A minibinder at the edge of a bacterial metallopeptidase

A proline, its ring locked onto its own backbone, juts from a loop of our target just after a tyrosine and a leucine. The target is a bacterial protein of the metallopeptidase family, and that loop lies beside an exposed strand edge.

Here is the target: MLVTFERHVERALATLPPDLARTLENLAILVEDENPEEPDLFGLFEEQEYLPATITIYRLPLVESFPDPEELEREIRITVLHEVAHYFGIDEDRLTELGYE

And here is our 71-residue starting binder: QEPLTPEEEELLRLFREDPRAFFRALRRIPPTLREQLKVIRKVAEYAGVRRWIVIKKENGEFELVYAEVAQ

Predicted complex (target, then binder):
Amino acid sequence: MLVTFERHVERALATLPPDLARTLENLAILVEDENPEEPDLFGLFEEQEYLPATITIYRLPLVESFPDPEELEREIRITVLHEVAHYFGIDEDRLTELGYE
Amino acid sequence: QEPLTPEEEELLRLFREDPRAFFRALRRIPPTLREQLKVIRKVAEYAGVRRWIVIKKENGEFELVYAEVAQ
């Protein structure tokens, strides 16, 4: 039973708390193999003038670090939450207090 | 508000009729991610979509996660 990496990303988004999920808007989630300048990086938030915000999720470092599918999906969810925190300017310590780590 | 080009008008019509077909067509038309994102933002604004999230897969396909129309 094989679940694609993008399916894990989609499931991670679906499990965000409803209050947080309702604050997401106009966002592109990009799945890429790795960041060539930072190959160990799991995620990256980027914002440019007149473009939608993007969160890139890097597949290779995640699957290499978390080969167990349940751990992988949890780590994808953590990565998404940390990058969403950048998008909304939410302190990562506050995310920990809300029980997301 | 920037006017739509004729190609963007066809993309808007496609989005309103079948959003999945719009995202499939988007892969072929703009050559770069930057241009694809500009088109998504512009078409969503004209269609009255207030909130949207898309995933661009590693194979280059876009998949719509959700969209919400403004009231």

Nothing here is measured: every structure and every effect is a prediction.

The binder's first strand pairs with target L27 to V31, while its third helix rests against the loop around target P52. Every mutation is in the binder, and each mutant is built on and compared with the best design so far, which we call the reference.

We begin with V69→E, on the binder's second strand, where the valine makes no lasting target contact. If we introduce it, the predicted verdict is no change. The glutamate also stays clear of the target.

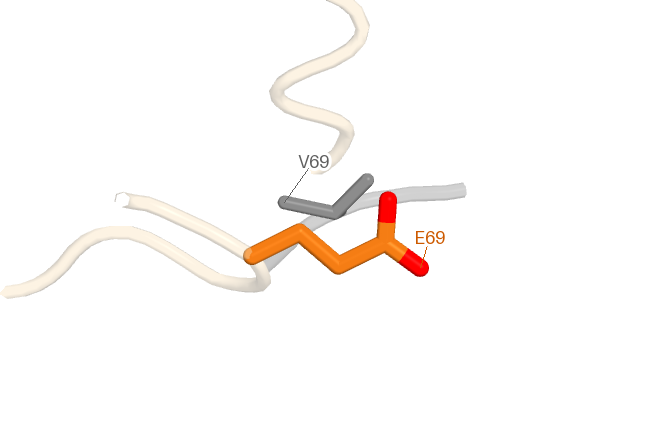
V69→E, with no target residue near enough to draw; close-ups show old side chains in gray, new ones in orange and target residues in blue. Only one of the repeated predictions is pictured each time, with dashes for its possible hydrogen bonds; the discussion ignores those that don't recur across predictions.

Now take I55→Q. This first-strand isoleucine nestles against target E10, L13 and I29. The mutation is predicted to make binding far worse, and no reliable complex emerges. A polar amide probably suits this largely greasy patch poorly.

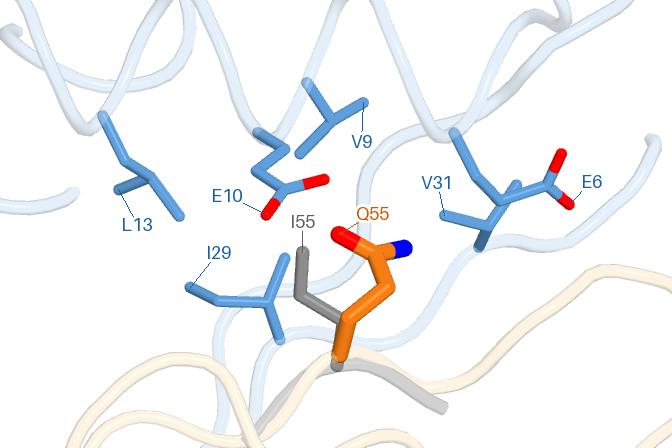
I55→Q overlaid on the reference pose, with target E6, V9, E10, L13, I29 and V31.

Consider R50→Y + W52→T + K57→N + E58→Y. R50 grazes target N26, W52 contacts N26, L27 and P52, and K57 and E58 meet E6. Estimated affinity is far below the reference's. The mutant finds no convincing placement, and we cannot apportion blame among four changes.

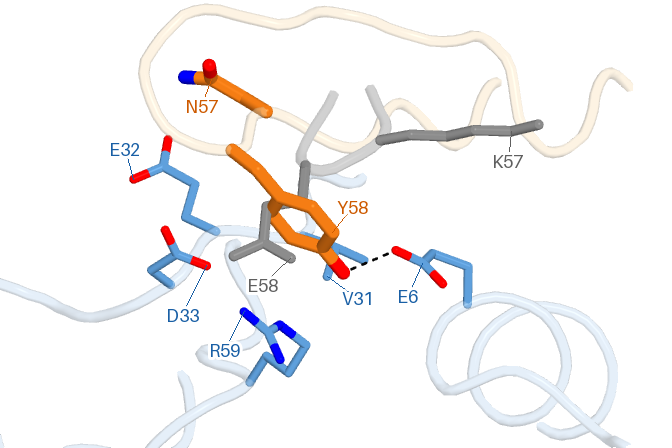
E58→Y and K57→N, with target E6, V31, E32, D33 and R59.

Next comes R41→I + R51→Y + I53→V + K56→E. The arginines hydrogen-bond to target backbone, R41 at Y50 and R51 at R22 and L24. I53 touches L24, and K56 pairs with the target strand. Modelled binding is severely impaired, with no dependable pose. Disturbing several neighboring strand positions at once may be too much.

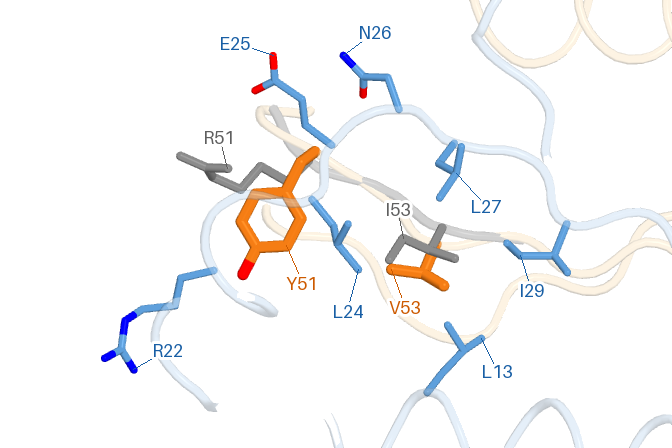
R51→Y and I53→V overlaid on the reference pose, with target L13, R22, L24, E25, N26, L27 and I29.

With E58→A, we change a loop glutamate that forms a salt bridge with target R59, sits near the acidic E6 and D33, and bonds to E6 through its backbone. Predicted binding is better, and this becomes the reference. Alanine keeps the backbone bond, and shedding the repulsion apparently outweighs losing the salt bridge.

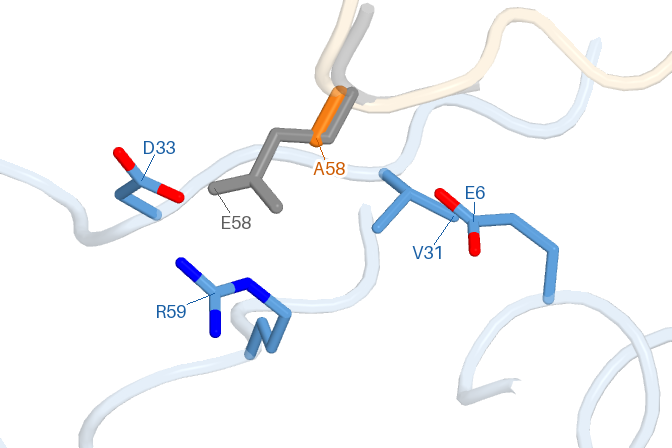
E58→A, with target E6, V31, D33 and R59.

R34→G removes a third-helix arginine that hydrogen-bonds to target Q48 and leans on L51. The computed verdict is essentially no change, so R34 stays. Glycine merely brushes L51, suggesting that those contacts add little.

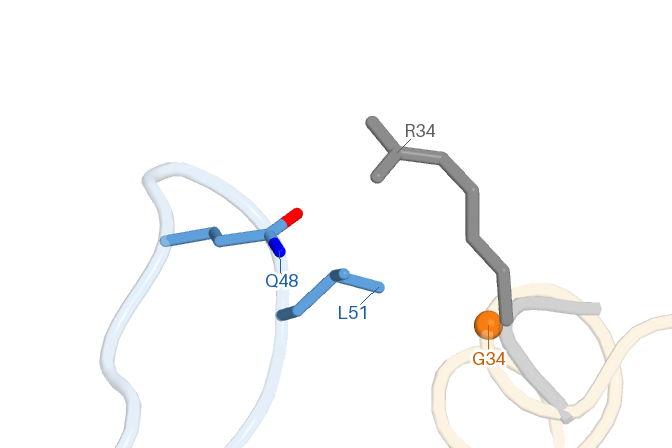
R34→G, with target Q48 and L51.

Along the same helix, R41→A shortens a side chain that bonds to the backbone of target Y50 and L51 and lies against Y50 and P52. We predict it binds no differently, and keep the reference. Alanine only grazes P52, and binder W52 loses its backbone bond to target N26. This arginine looks dispensable too.

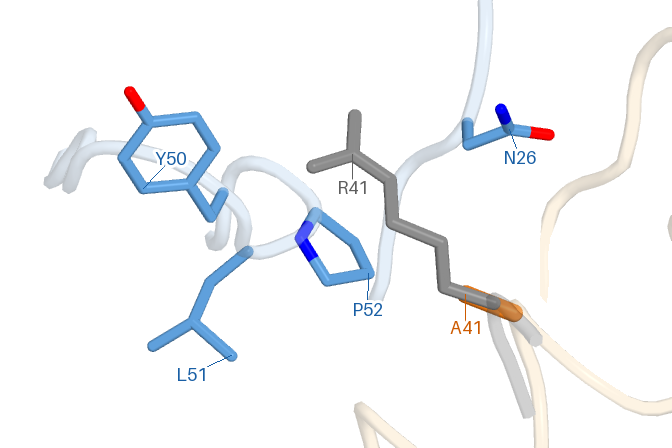
R41→A, with target N26, Y50, L51 and P52.

Q36→R alters a helix position with no persistent target contact. Estimated affinity is close to the reference's, and we leave it behind. The arginine makes no lasting contact either. Binder K56 gains a hydrogen bond to target V31 and a salt bridge with E32, without evident benefit.

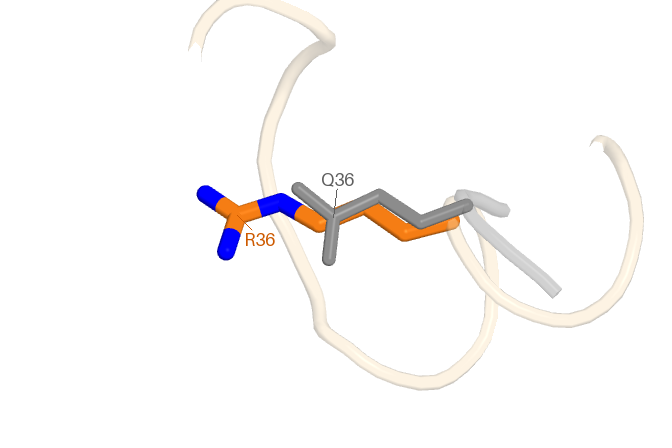
Q36→R, with no target residue close enough to draw.

I55→P returns to the isoleucine, now touching target E10 and I29. Binding is predicted to be badly impaired, and no credible pose appears. Like glutamine, proline probably fails to cover the hydrophobic patch, and it may also kink the strand.

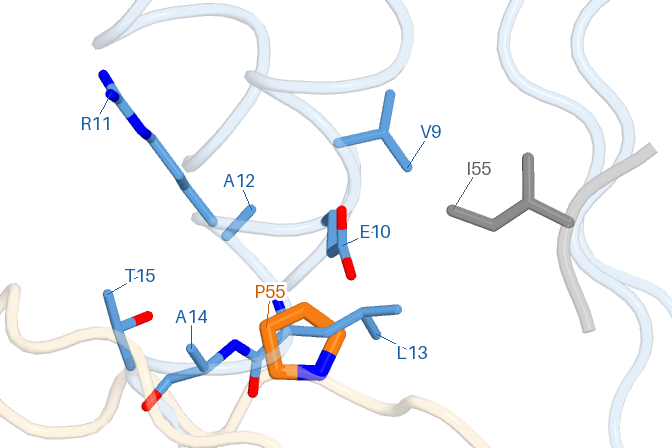
I55→P overlaid on the reference pose, with target V9 through T15.

Now try R34→I + R41→E + W52→Q + V54→L. The arginines touch the target's loop, while W52 and V54 pair with its strand, their side chains on P52 and A28 respectively. Computed binding is far worse, with no trustworthy placement. Each arginine was expendable alone, so suspicion falls on the strand changes, though neither is isolated.

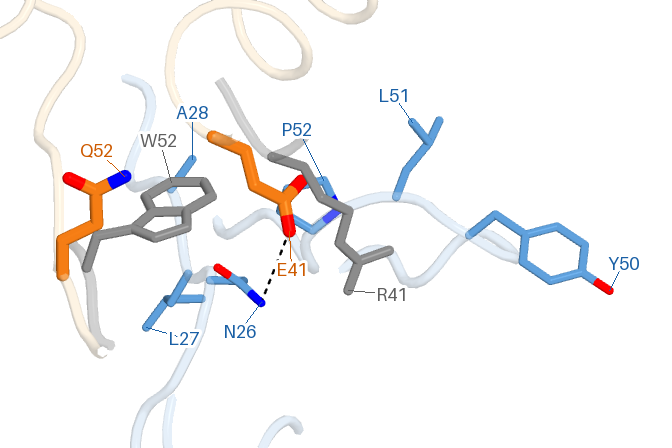
W52→Q and R41→E, with target N26, L27, A28, Y50, L51 and P52.

W52→L changes only the tryptophan, which hydrogen-bonds with target N26 and L27 and presses against both, as well as P52. The predicted verdict is impairment. Leucine keeps backbone bonds to N26 and L27 but loses the packing. The broad ring seems to span strand and loop as smaller side chains cannot.

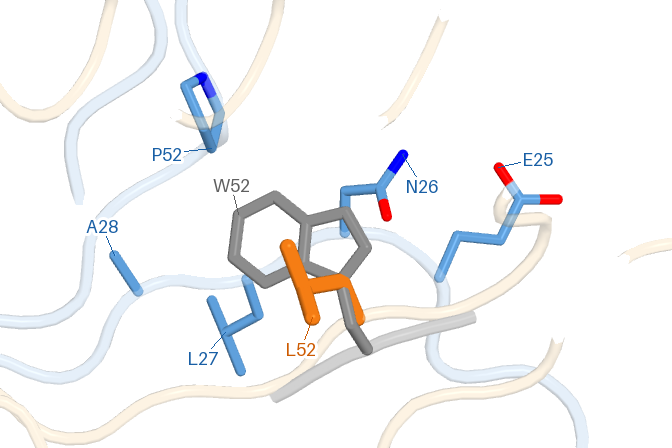
W52→L, with target E25, N26, L27, A28 and P52.

Consider D18→S + R41→A + A44→F + Y66→W. Of these, only R41 steadily touches the target, at Y50 to P52. The set is predicted to bind better, and all four enter the reference. A41 skims target P52, W66 skims L24, and S18 and F44 make no steady contact. Binder I55 shifts from target E10 toward E6 and V9. R41→A was neutral alone, so the others presumably matter, but the contacts do not show how.

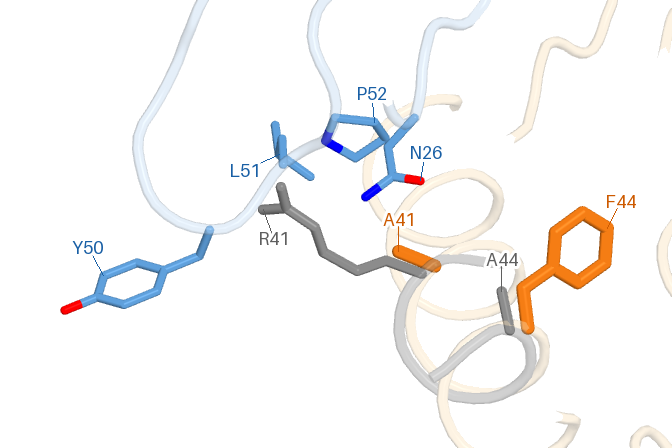
R41→A and A44→F, with target N26, Y50, L51 and P52.

L37→F enlarges a third-helix leucine resting on target P52. Estimated affinity falls far below the reference's. The ring lands on target A28 and L30 instead. Despite some new contacts elsewhere, binder V54 loses target A28 and W52 loses its backbone bond to N26. The extra bulk likely crowds the paired strands.

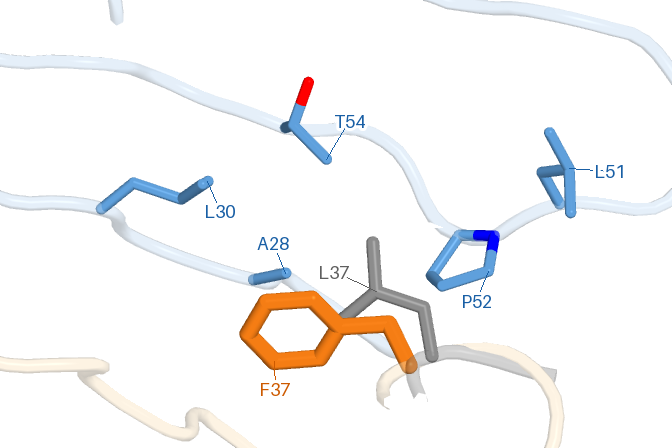
L37→F, with target A28, L30, L51, P52 and T54.

Next is L37→Y + K38→R + I55→P + K57→R. L37 and K38 touch target P52 and L51, I55 covers E6, V9, I29 and V31, and K57 meets E6. Modelled binding is greatly impaired, with no reliable arrangement. That fits the earlier trouble with proline at 55 and an aromatic at 37.

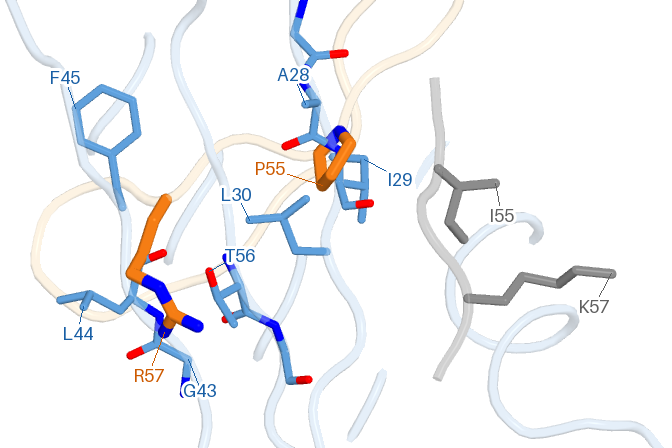
I55→P and K57→R overlaid on the reference pose, with target L27 to L30, G43 to F45, T56 and I57.

Take R51→L + K57→R + A58→P + W66→K. R51 bonds to the backbone of target R22 and touches E25, K57 and A58 meet E6, and W66 grazes L24. Predicted binding is far worse than the reference's. L51 keeps contact with target E25 and R57 with E6, while P58 moves against V31 and E32, and K66 brushes A21 and R22. The hydrogen bonds to R22 and E6 vanish, which may contribute, though no single mutation can be blamed.

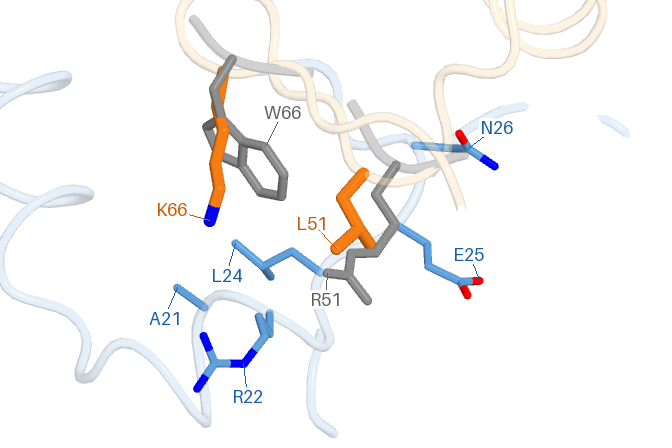
R51→L and W66→K, with target A21, R22, L24, E25 and N26.

P30→L replaces a binder loop proline that has no steady target contact. The computed verdict is improvement, and we adopt it as the reference. The leucine stays off the target too, so the contacts offer no explanation.

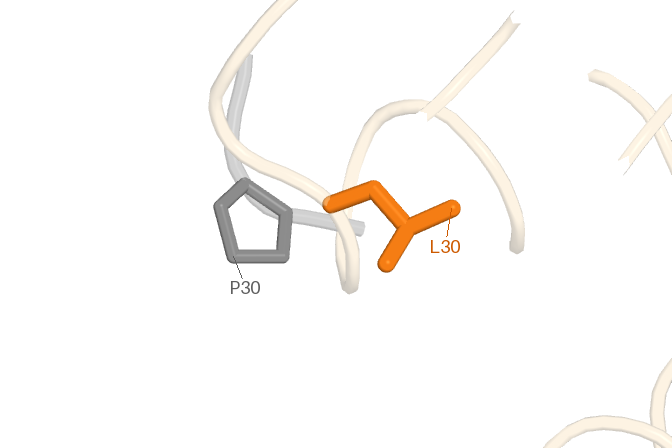
P30→L, with no target residue near enough to draw.

I53→Q changes the first-strand isoleucine lying against target L24. We predict much worse binding, and no convincing complex forms. As at position 55, a polar group probably makes a poor partner for a hydrophobic surface.

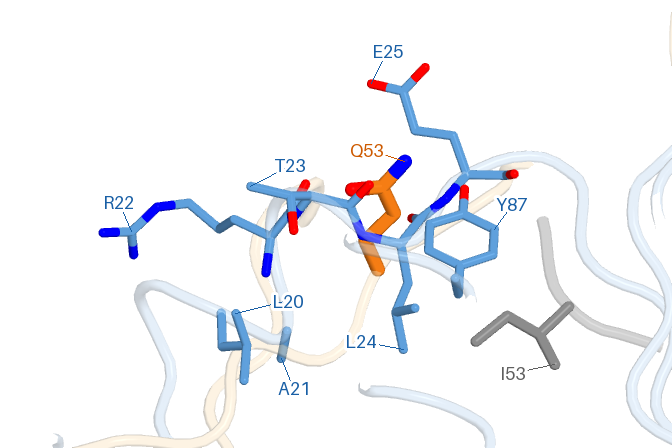
I53→Q overlaid on the reference pose, with target L20 through E25 and Y87.

Our best design therefore carries D18→S + P30→L + R41→A + A44→F + E58→A + Y66→W. It is predicted to bind far better than the start, with a confidently modelled interface.

Here is its sequence: QEPLTPEEEELLRLFRESPRAFFRALRRILPTLREQLKVIAKVFEYAGVRRWIVIKKANGEFELVWAEVAQ

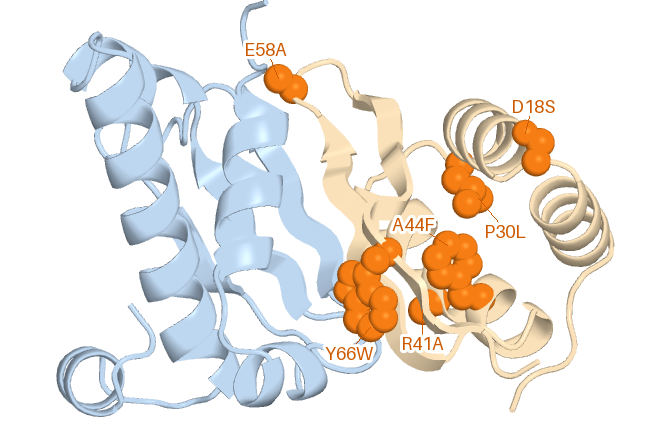
The final complex, target in pale blue and binder in pale orange, with side chains that differ from the start as orange spheres.

So what does this target want? The predictions favor a binder strand whose positions 52, 54 and 56 pair backbone to backbone with target N26 to V31. They favor tryptophan at binder 52, reaching target P52, and hydrophobic isoleucines at 53 and 55, facing target L24 and the patch around I29. At binder 37, leucine fits where an aromatic ring appears too large. At 58, they prefer a small, neutral residue that keeps its backbone bond to target E6.

The arginines at binder 34 and 41 each seem optional, while the one at 51 is prudent to keep, though never tested alone. What the predictions discourage is glutamine at 53 or 55, proline within the pairing strand, a smaller side chain at 52, and negative charge beside target E6 and D33.